Mutating an antibody against PqqA binding protein 2

The target was PqqA binding protein 2 from Pseudomonas putida. Its binding site combined an exposed strand, whose backbone could pair with another chain, and a largely hydrophobic surface on the neighboring helices. The binder was an antibody Fv. All structures and binding outcomes here were computed, and none was measured.

Target sequence: MNLIDRQQALALGRGLRLDWEPRKACHVLLYAGGIIELNASAGWVLELLDGHSTVATVIDRLAQRFPNVPGLEEDVLAFLEVARAKSWIE

Starting design: VH: EVQLVQSGAEVKKPGASVKVSCKASGYTSRSQILHWVRQAPGQGLEWIGGILQLMDILIYRRKFQGRVTMTADTSTSTVYMELSSLRSEDTAVYYCAREYNSPLKYWGQGTLVTVSS VL: DVQVTQSPSSLSASVGDRVTITCRSSQSVKQQDGIEVLSWYLHKPGKAPQLLIYEASNRASGVPDRFSGSGSGTDFTLTISSLQPEDFATYYCMQNLYFPVTFGQGTKVEIK

Computed backbone of the complex, before any changes:
């Protein structure tokens, strides 16, 4: 398993679409075979992945959006590792 | 070492709902997806969906979207899967399975759900 | 969806036989890090499935060395070098690189 490099930039994987589901009030990640419902912070992580911003920058922006969340950086890094393993990001 | 223990067998009528529980013992990580897989009589294994407790992510296969609900109770280390609007073709053994890295390494013993009129 | 097709659907064999089962995916299941996200399971009626091989070729803990896996990209093979009485079961391959997670249709290995 390769750890996420904080200096790398990431983007959504091909064939995936991030959207908002008003009926459930959550972000969703649409893939050809179904749907992934995301909590608020996961939705914002994926919104911030533009292929240019570094992981460190994304984490800083999330900390501004979600202040005083213990372990936010650790949770975001762990999420990005799962997402990369599942080809949700590249 | 992880063990997954599922709730007991259920008999339901068409149109009802069933809720199956999966309780973990031993160490589990919030980064490991818990999957639900079923096997109907004479059929192969069929994936239903999964839950990633890290970031509260719910993953649904299109076939079950709208009929399946997954929830977790962290205080009891238990995940639930509820399947609604049951039909006879939903008769199957339902398994929970916990992913470790990529394979489904730990499996529950299975829960037989029988849908009959 | 990534289709996963096993061959054969069933086979009859004797204790001591070499058994080969193939699994073909409709697209590569190779992860960005080069890992083949393909695993093999043994399943007997009334029991939970049991992991045999992960990442195409790694034996799971406690799995006898008569079980081996090989392959890459889209073509994968499970081999049982000398079939034992406890090996009569149904075998499944599974890809878990892309959602939905997909299994092969299964290969039933029966006593000849």
């Amino acid at each position: 398993m390769n750890l996420i490099d904080r200096q790398q930039a990431l983007a959504l994987g091909r064939g995936l679409r991030l959207d908002w589901e008003p009926r459930k009030a959550c972000h969703v990640l649409l893939y050809a075979g179904g749907i992934i419902e995301l909590n608020a912070s996961a939705g914002w992580v994926l919104e911030l992945l533009d292929g240019h911003s570094t992981v460190a920058t994304v984490i800083d922006r999330l900390a501004q959006r979600f202040p005083n969340v213990p372990g936010l950086e650790e949770d975001v890094l762990a999420f990005l590792e799962v997402a990369r393993a599942k080809s949700w990001i590249e | 070492e992880v063990q997954l223990v599922q709730s007991g067998a259920e008999v339901k009528k068409p149109g009802a709902s069933v809720k199956v529980s999966c309780k973990a013992s031993g160490y589990t990580s919030r980064s490991q997806i818990l999957h639900w897989v079923r096997q109907a009589p004479g059929q192969g294994l069929e994936w239903i969906g999964g839950i990633l407790q890290l970031m509260d992510i719910l993953i649904y296969r299109r076939k079950f979207q709208g009929r399946v609900t997954m929830t977790a109770d962290t205080s009891t280390s238990t995940v639930y899967m509820e399947l609604s609007s049951l039909r006879s073709e939903d008769t199957a053994v339902y398994y929970c399975a916990r992913e470790y890295n990529s394979p489904l390494k730990y499996w529950g013993q299975g829960t037989l759900v029988t849908v009959s009129s | 969806d990534v289709q996963v097709t096993q061959s054969p659907s069933s086979l009859s064999a004797s204790v001591g036989d070499r058994v080969t089962i193939t699994c073909r995916s409709s697209q590569s299941v190779k992860q960005q890090d080069g890992i083949e996200v393909l695993s093999w399971y043994l399943h007997k009626p009334g029991k939970a499935p049991q992991l045999l091989i992960y990442e195409a070729s790694n034996r799971a803990s406690g799995v006898p060395d008569r079980f081996s896996g090989s392959g890459s990209g889209t073509d994968f093979t499970l081999t049982i070098s000398s079939l034992q009485p406890e090996d009569f079961a149904t075998y499944y391959c599974m890809q878990n690189l892309y959602f939905p997670v997909t299994f092969g249709q299964g290969t039933k290995v029966e006593i000849k």

Binder residues carry H: for the heavy chain or L: for the light chain, and target residues have no prefix. Numbering runs sequentially along each chain rather than following an antibody scheme.

At the start, H:L58, H:Y60 and H:R62 paired their backbones with E37, I35 and G33. Nearby in CDR-H2, H:L54, H:M55 and H:I57 gathered around F79. Salt bridges joined H:R30 to D75 and H:E99 to K86. Each trial was built on and compared with the best design so far, called the baseline.

Trial 1 combined H:D56H, H:I57F and H:L58Y, and the prediction was a large setback. No reliable pose emerged. H:I57 had fitted among L38, A42, F79 and W88, where a rigid phenyl ring may have been too bulky, although the other mutations could also have been responsible.

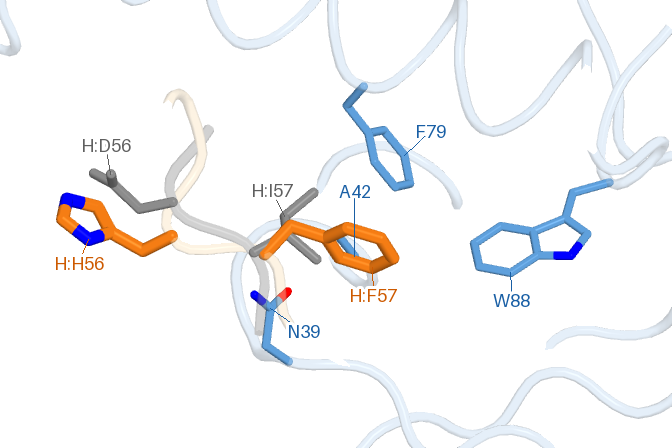
H:I57F and H:D56H near N39, A42, F79 and W88, with the old binder laid onto the new pose, old side chains gray, new ones orange and target residues blue. Only one of the repeated predictions is pictured each time, with dashes for its possible hydrogen bonds; some don't hold up in repeat predictions, and the text doesn't count them.

In trial 2, the H:M55F and H:I57T variant's computed affinity improved over the baseline. Phenylalanine kept methionine's packing against S41, A42 and F79, added N39, D75 and V76, and formed a backbone-to-backbone hydrogen bond with N39. The smaller threonine still touched L38 and W88 but withdrew from A42 and F79, plausibly making room for the ring. Both mutations were carried forward.

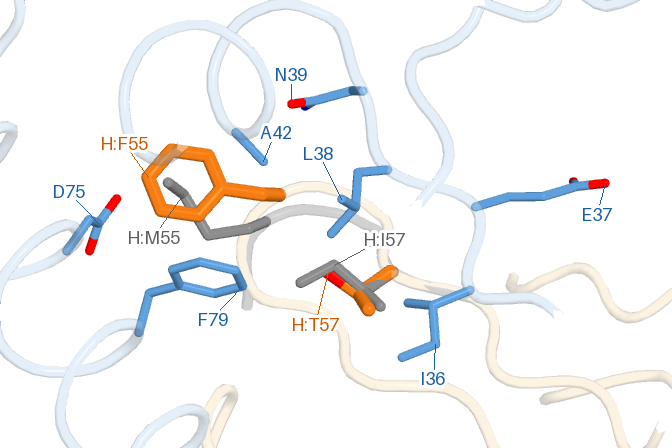
H:M55F and H:I57T with L38, N39, A42, D75 and F79.

For predicted binding, trial 3's H:L58K and H:S102T were inconsequential. H:58 held E37 through its backbone, which lysine could do as well as leucine, and H:102 had no stable target contact in either form. Neither mutation was kept.

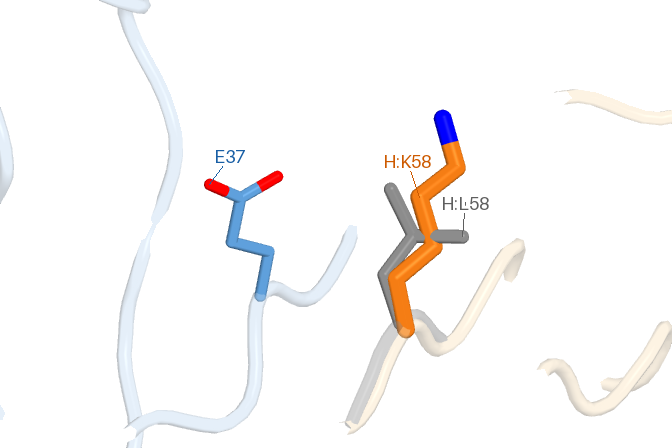
H:L58K beside E37.

With H:R30T, H:D56L and L:L97E in trial 4, predicted affinity fell sharply, and the complex could not be modelled confidently. Threonine could not preserve the salt bridge to D75, which offered one explanation. The other two positions had only grazed the target, but their effects were not separated.

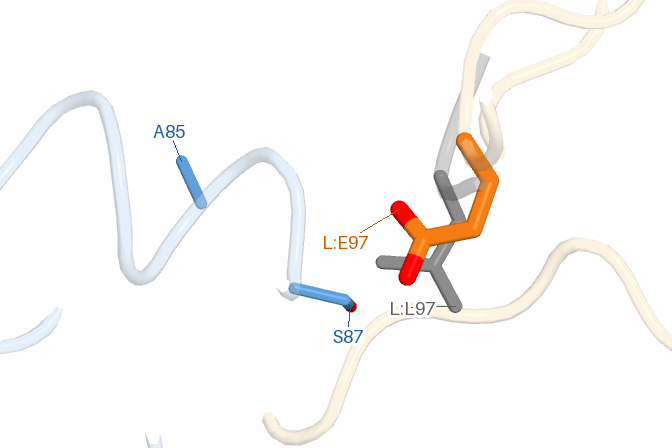
L:L97E near A85 and S87.

Trial 5 looked at H:S31Y, L:Y98N and L:F99Y, and the predicted call was no real change in binding. H:Y31 gained a hydrogen bond to E74 and packing against A78, while L:N98 largely let go of S87, so gains and losses may have cancelled. L:Y99, still aromatic, retained Y31, K86 and W88. The baseline stood.

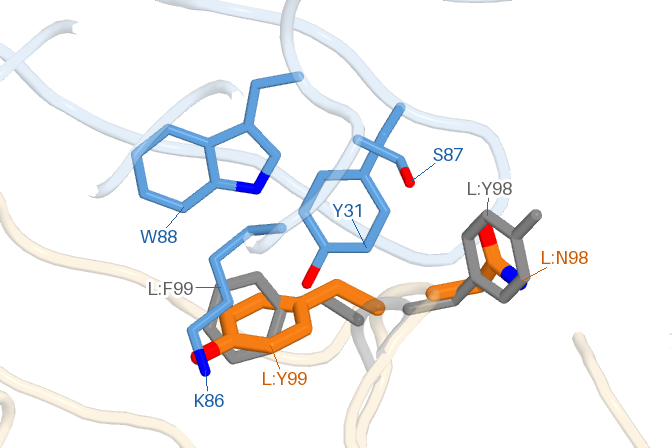
L:F99Y and L:Y98N with Y31, K86, S87 and W88.

Trial 6 examined H:Q32N, H:T57I and L:Q31R, and the result was a loss in predicted binding. Isoleucine reclaimed A42 and F79, while H:F55 lost its backbone pairing with N39 and its packing against N39 and S41. This suggested two side chains competing for one space. L:R31 reached M1, L3 and A85 without rescuing the variant, and H:32 stayed off the interface.

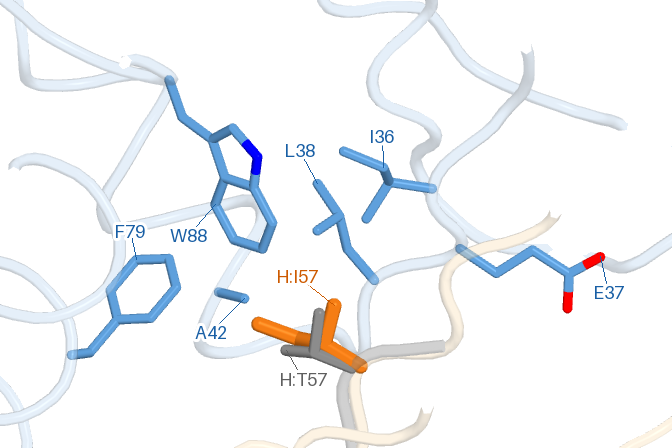
H:T57I among L38, A42, F79 and W88.

Trial 7 brought together H:L58K, H:P103A and L:L38F, a neutral change by prediction. The backbone bond to E37 persisted, and the other two positions made no lasting target contact. H:I59 gained packing against Y31, while L:N96 lost a hydrogen bond to K86. Nothing was carried forward.

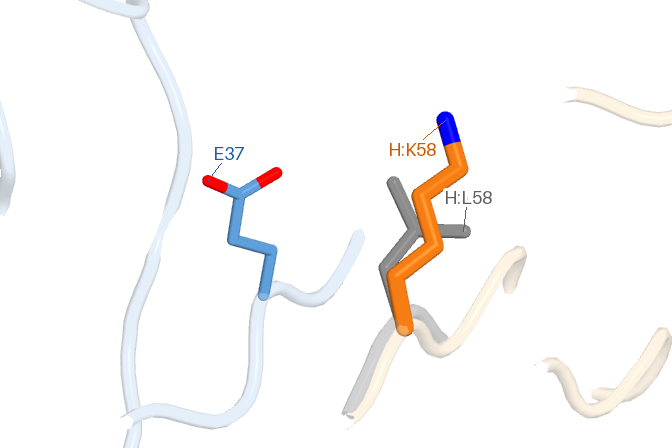
H:L58K next to E37.

In trial 8, the H:I59V, L:L97K and L:Y98N variant's computed affinity dropped far below the baseline. Valine still touched I36 and W88, L:K97 only brushed K86, and L:N98 hydrogen-bonded to Y31. However, H:Y60 lost its bond to Y31 and packing against I35, and H:R62 lost its pairing with G33. A loosened grip along the strand was a likely cause, though no single mutation could be blamed.

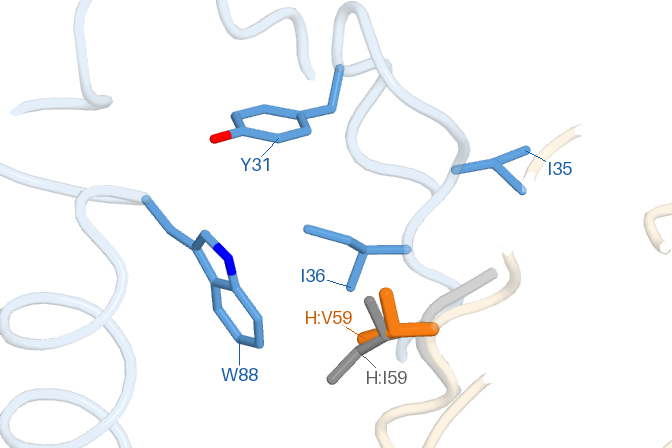
H:I59V with Y31, I35, I36 and W88.

For predicted binding, trial 9's H:Q53L, H:L58K and H:Y100G were beneficial. The contacts did not explain why. H:53 and H:100 had no persistent target contact, H:K58 kept the E37 bond, and the added packing of H:I59 against Y31 had also appeared in neutral trials 3 and 7. All three mutations entered the baseline.

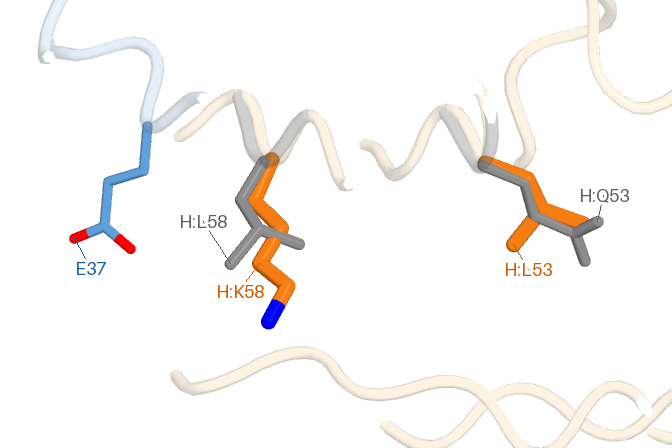
H:L58K and H:Q53L, shown with E37.

With H:P103A, H:K105A and L:Q31R in trial 10, predicted affinity increased. Arginine traded glutamine's hydrogen bond to the A85 backbone for packing against L3 and A85, something its long side chain allowed. L:Q32 switched its hydrogen bond from the I89 backbone to R84, and L:D33 also met L3. Neither alanine engaged the target, though indirect effects through CDR-H3 remained possible. All three were kept.

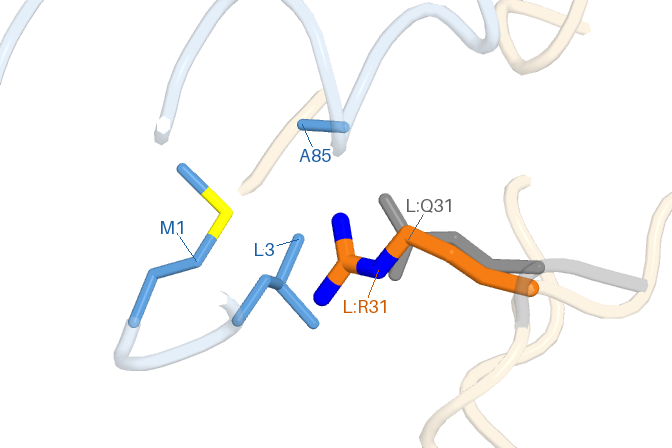
L:Q31R near M1, L3 and A85.

Trial 11 looked at H:F55Y, H:K58R and L:Y98H, and binding was predicted to stay about level. Tyrosine preserved the N39 backbone pairing and the ring's packing, apart from V76. H:R58 added a salt bridge to E37, but L:H98 eased away from S87, and hydrogen bonds from L:Q32 to R84 and from the L:N96 backbone to K86 disappeared. These changes apparently balanced, and the baseline remained.

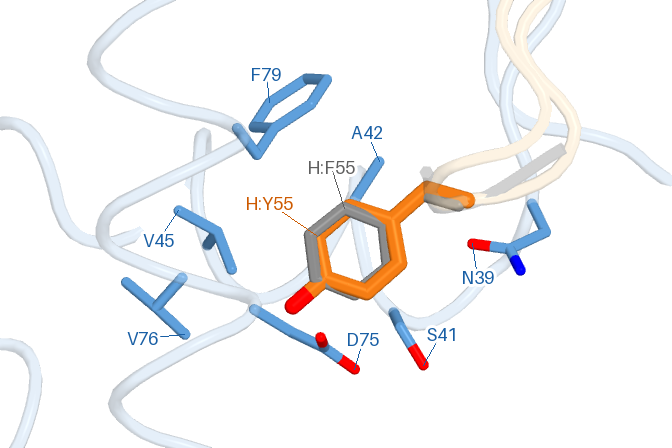
H:F55Y with N39, S41, A42, D75, V76 and F79.

Trial 12 examined H:L52M, H:D56T and H:K58N, and the result was a large loss in predicted binding, with no dependable pose. H:L52 had rested against V82, and H:K58 had paired with E37. As in trials 1 and 4, H:D56 had been replaced. It only skimmed the target, so the aspartate may have mattered by shaping the CDR-H2 turn.

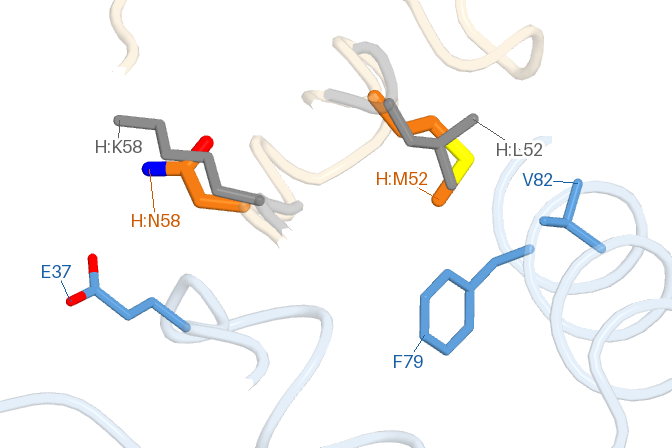
H:K58N and H:L52M with E37, F79 and V82.

Trial 13 combined H:L52M, H:L54W and L:F99D, and the prediction was neutral. Methionine extended from V82 to F79 and W88, while tryptophan exchanged leucine's helix packing for a hydrogen bond to D75. L:D99 formed a salt bridge with K86 and a hydrogen bond with W88. These gains may have offset the lost packing and H:F55's lost backbone pairing with N39. The mutations were not kept.

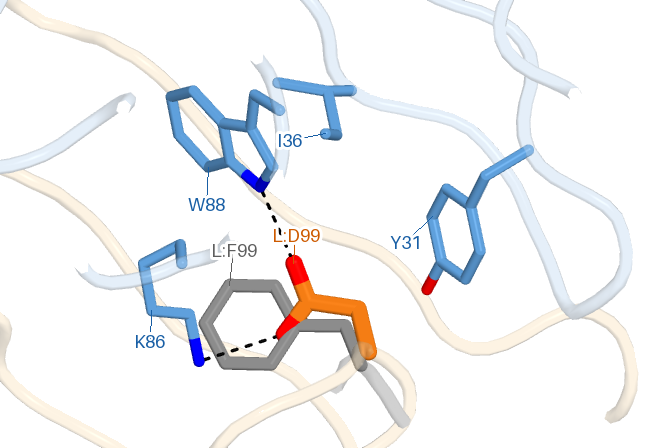
L:F99D with Y31, I36, K86 and W88.

In trial 14, the H:F55N, L:D33Y and L:P100Q variant's computed affinity declined steeply, and its pose was uncertain. A small, polar asparagine was unlikely to replace the ring against A42, V76 and F79. The other mutations also altered contact residues, since L:D33 had touched L3 and L:P100 had lain against Y31 and G33.

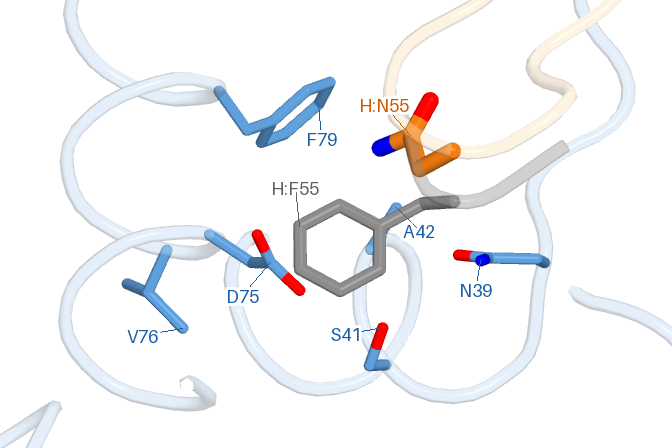
H:F55N with N39, S41, A42, D75, V76 and F79.

For predicted binding, trial 15's H:L53D, H:T57I and H:K58L were very harmful. H:D53 made no stable target contact, and H:L58 retained the E37 bond. Isoleucine again reached F79, while H:F55 lost its N39 backbone pairing and its packing against N39 and V76, consistent with crowding.

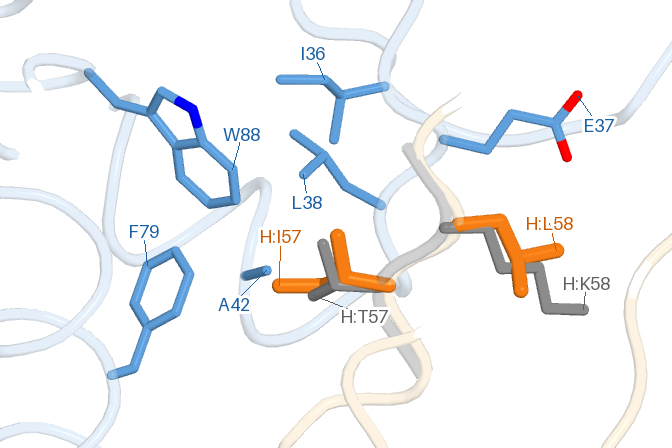
H:T57I and H:K58L with E37, L38, F79 and W88.

With H:T57I, H:K58L and L:D33N in trial 16, predicted affinity decreased greatly. There was no trustworthy pose to show whether L:33 still met L3. The heavy-chain pair, shared with trial 15, was the likelier cause.

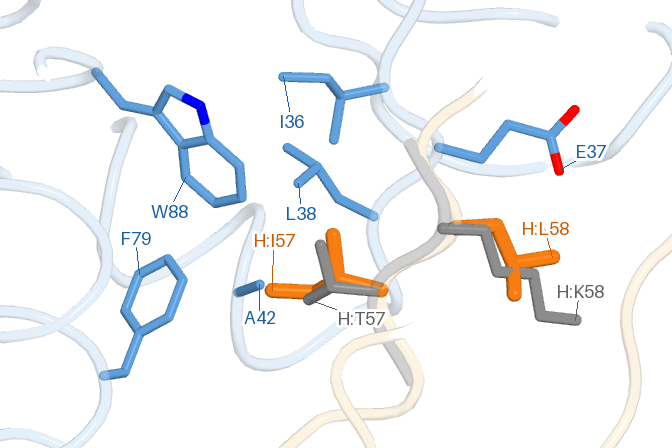
H:T57I and H:K58L near I36, E37, L38, A42, F79 and W88.

Trial 17 looked at H:F55M and H:K58L, and the predicted call was reduced binding. Methionine kept S41, A42 and F79 but lacked the ring's reach to D75 and V76 and its backbone pairing with N39. H:T57 also lost L38. Because the E37 bond survived, an underfilled pocket seemed a reasonable explanation, although losing the lysine may have contributed.

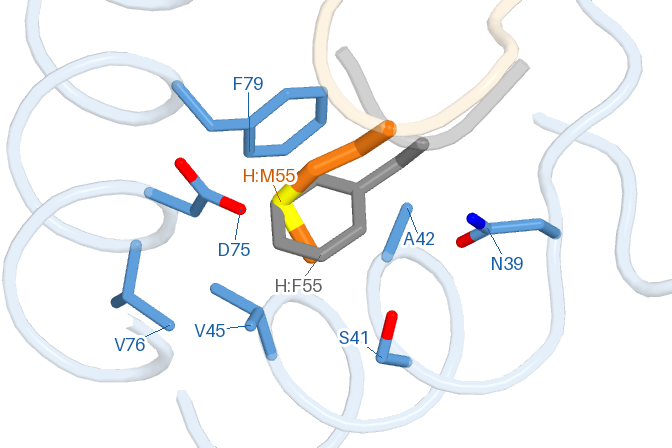
H:F55M with N39, S41, A42, D75, V76 and F79.

Trial 18 examined H:T57I, L:N96G and L:L97K, and the result was a loss in predicted binding. Glycine gave up asparagine's hydrogen bonds to K86, and L:K97 remained peripheral. Isoleucine contacted A42 and F79, and H:F55 again lost its N39 pairing, this time with H:K58 still present.

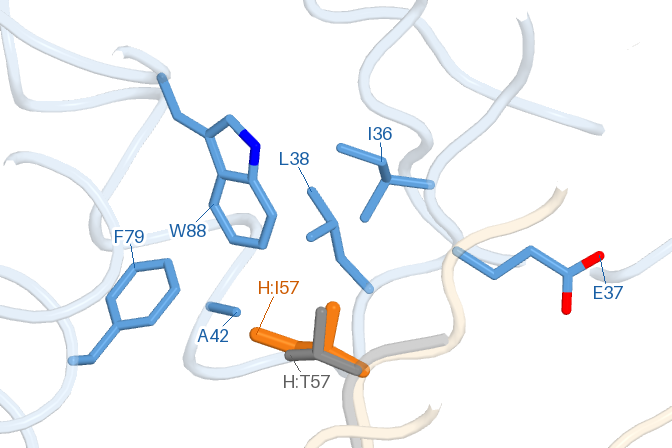
H:T57I beside L38, A42, F79 and W88.

Trial 19 paired H:T57V with H:K58L, and the prediction was a large setback. Valine touched L38 and W88 as threonine had, and the E37 bond held, yet H:F55 lost its N39 pairing and its packing against N39 and V76. Valine is about the size of threonine, so crowding alone could not account for the pattern at H:57. Threonine's hydroxyl may have supported the loop's shape, though H:K58L could have shared the blame.

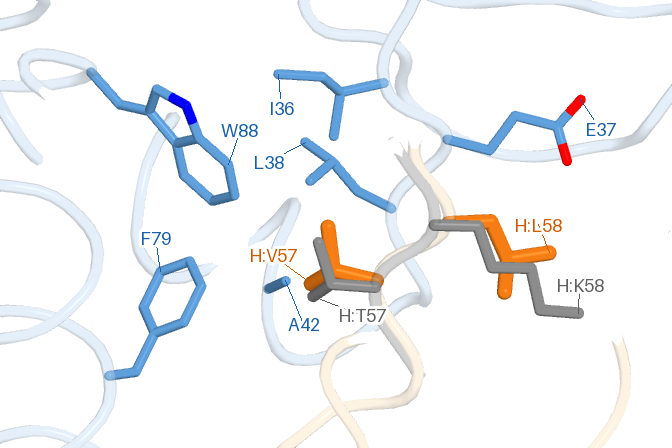
H:T57V and H:K58L with E37, L38, A42, F79 and W88.

The best design was the baseline established in trial 10, predicted to bind far better than the start. It carried H:Q53L, H:M55F, H:I57T, H:L58K, H:Y100G, H:P103A, H:K105A and L:Q31R.

Final design: VH: EVQLVQSGAEVKKPGASVKVSCKASGYTSRSQILHWVRQAPGQGLEWIGGILLLFDTKIYRRKFQGRVTMTADTSTSTVYMELSSLRSEDTAVYYCAREGNSALAYWGQGTLVTVSS VL: DVQVTQSPSSLSASVGDRVTITCRSSQSVKRQDGIEVLSWYLHKPGKAPQLLIYEASNRASGVPDRFSGSGSGTDFTLTISSLQPEDFATYYCMQNLYFPVTFGQGTKVEIK

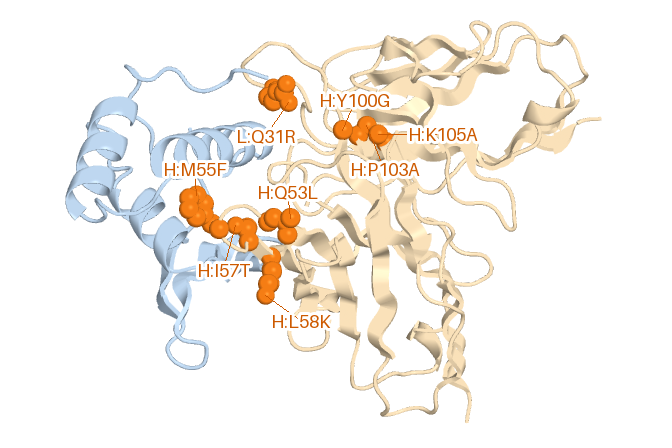
The whole final complex, with the target pale blue, the binder pale orange and side chains that differ from the start as orange spheres.

Overall, the predictions favored a binder that paired its backbone with the target at N39, E37, I35 and G33, through H:55, H:58, H:60 and H:62, while covering the hydrophobic surface around F79 and W88. They favored an aromatic ring at H:55 together with threonine at H:57, with aspartate retained at H:56 and isoleucine at H:59. Lysine or arginine suited H:58 beside the acidic E37, although lysine showed no clear benefit of its own.

Around this core, the favored design kept H:R30 opposite D75, H:E99 and L:N96 on K86, and L:R31 against L3 and A85. L:99 accepted either an aromatic ring or an aspartate that could engage K86. Since mutations always came in groups, each preference was an inference. The predictions argued most against isoleucine or valine at H:57 beside H:F55, removing the ring at H:55, replacing H:D56, and loosening the backbone pairing along the strand.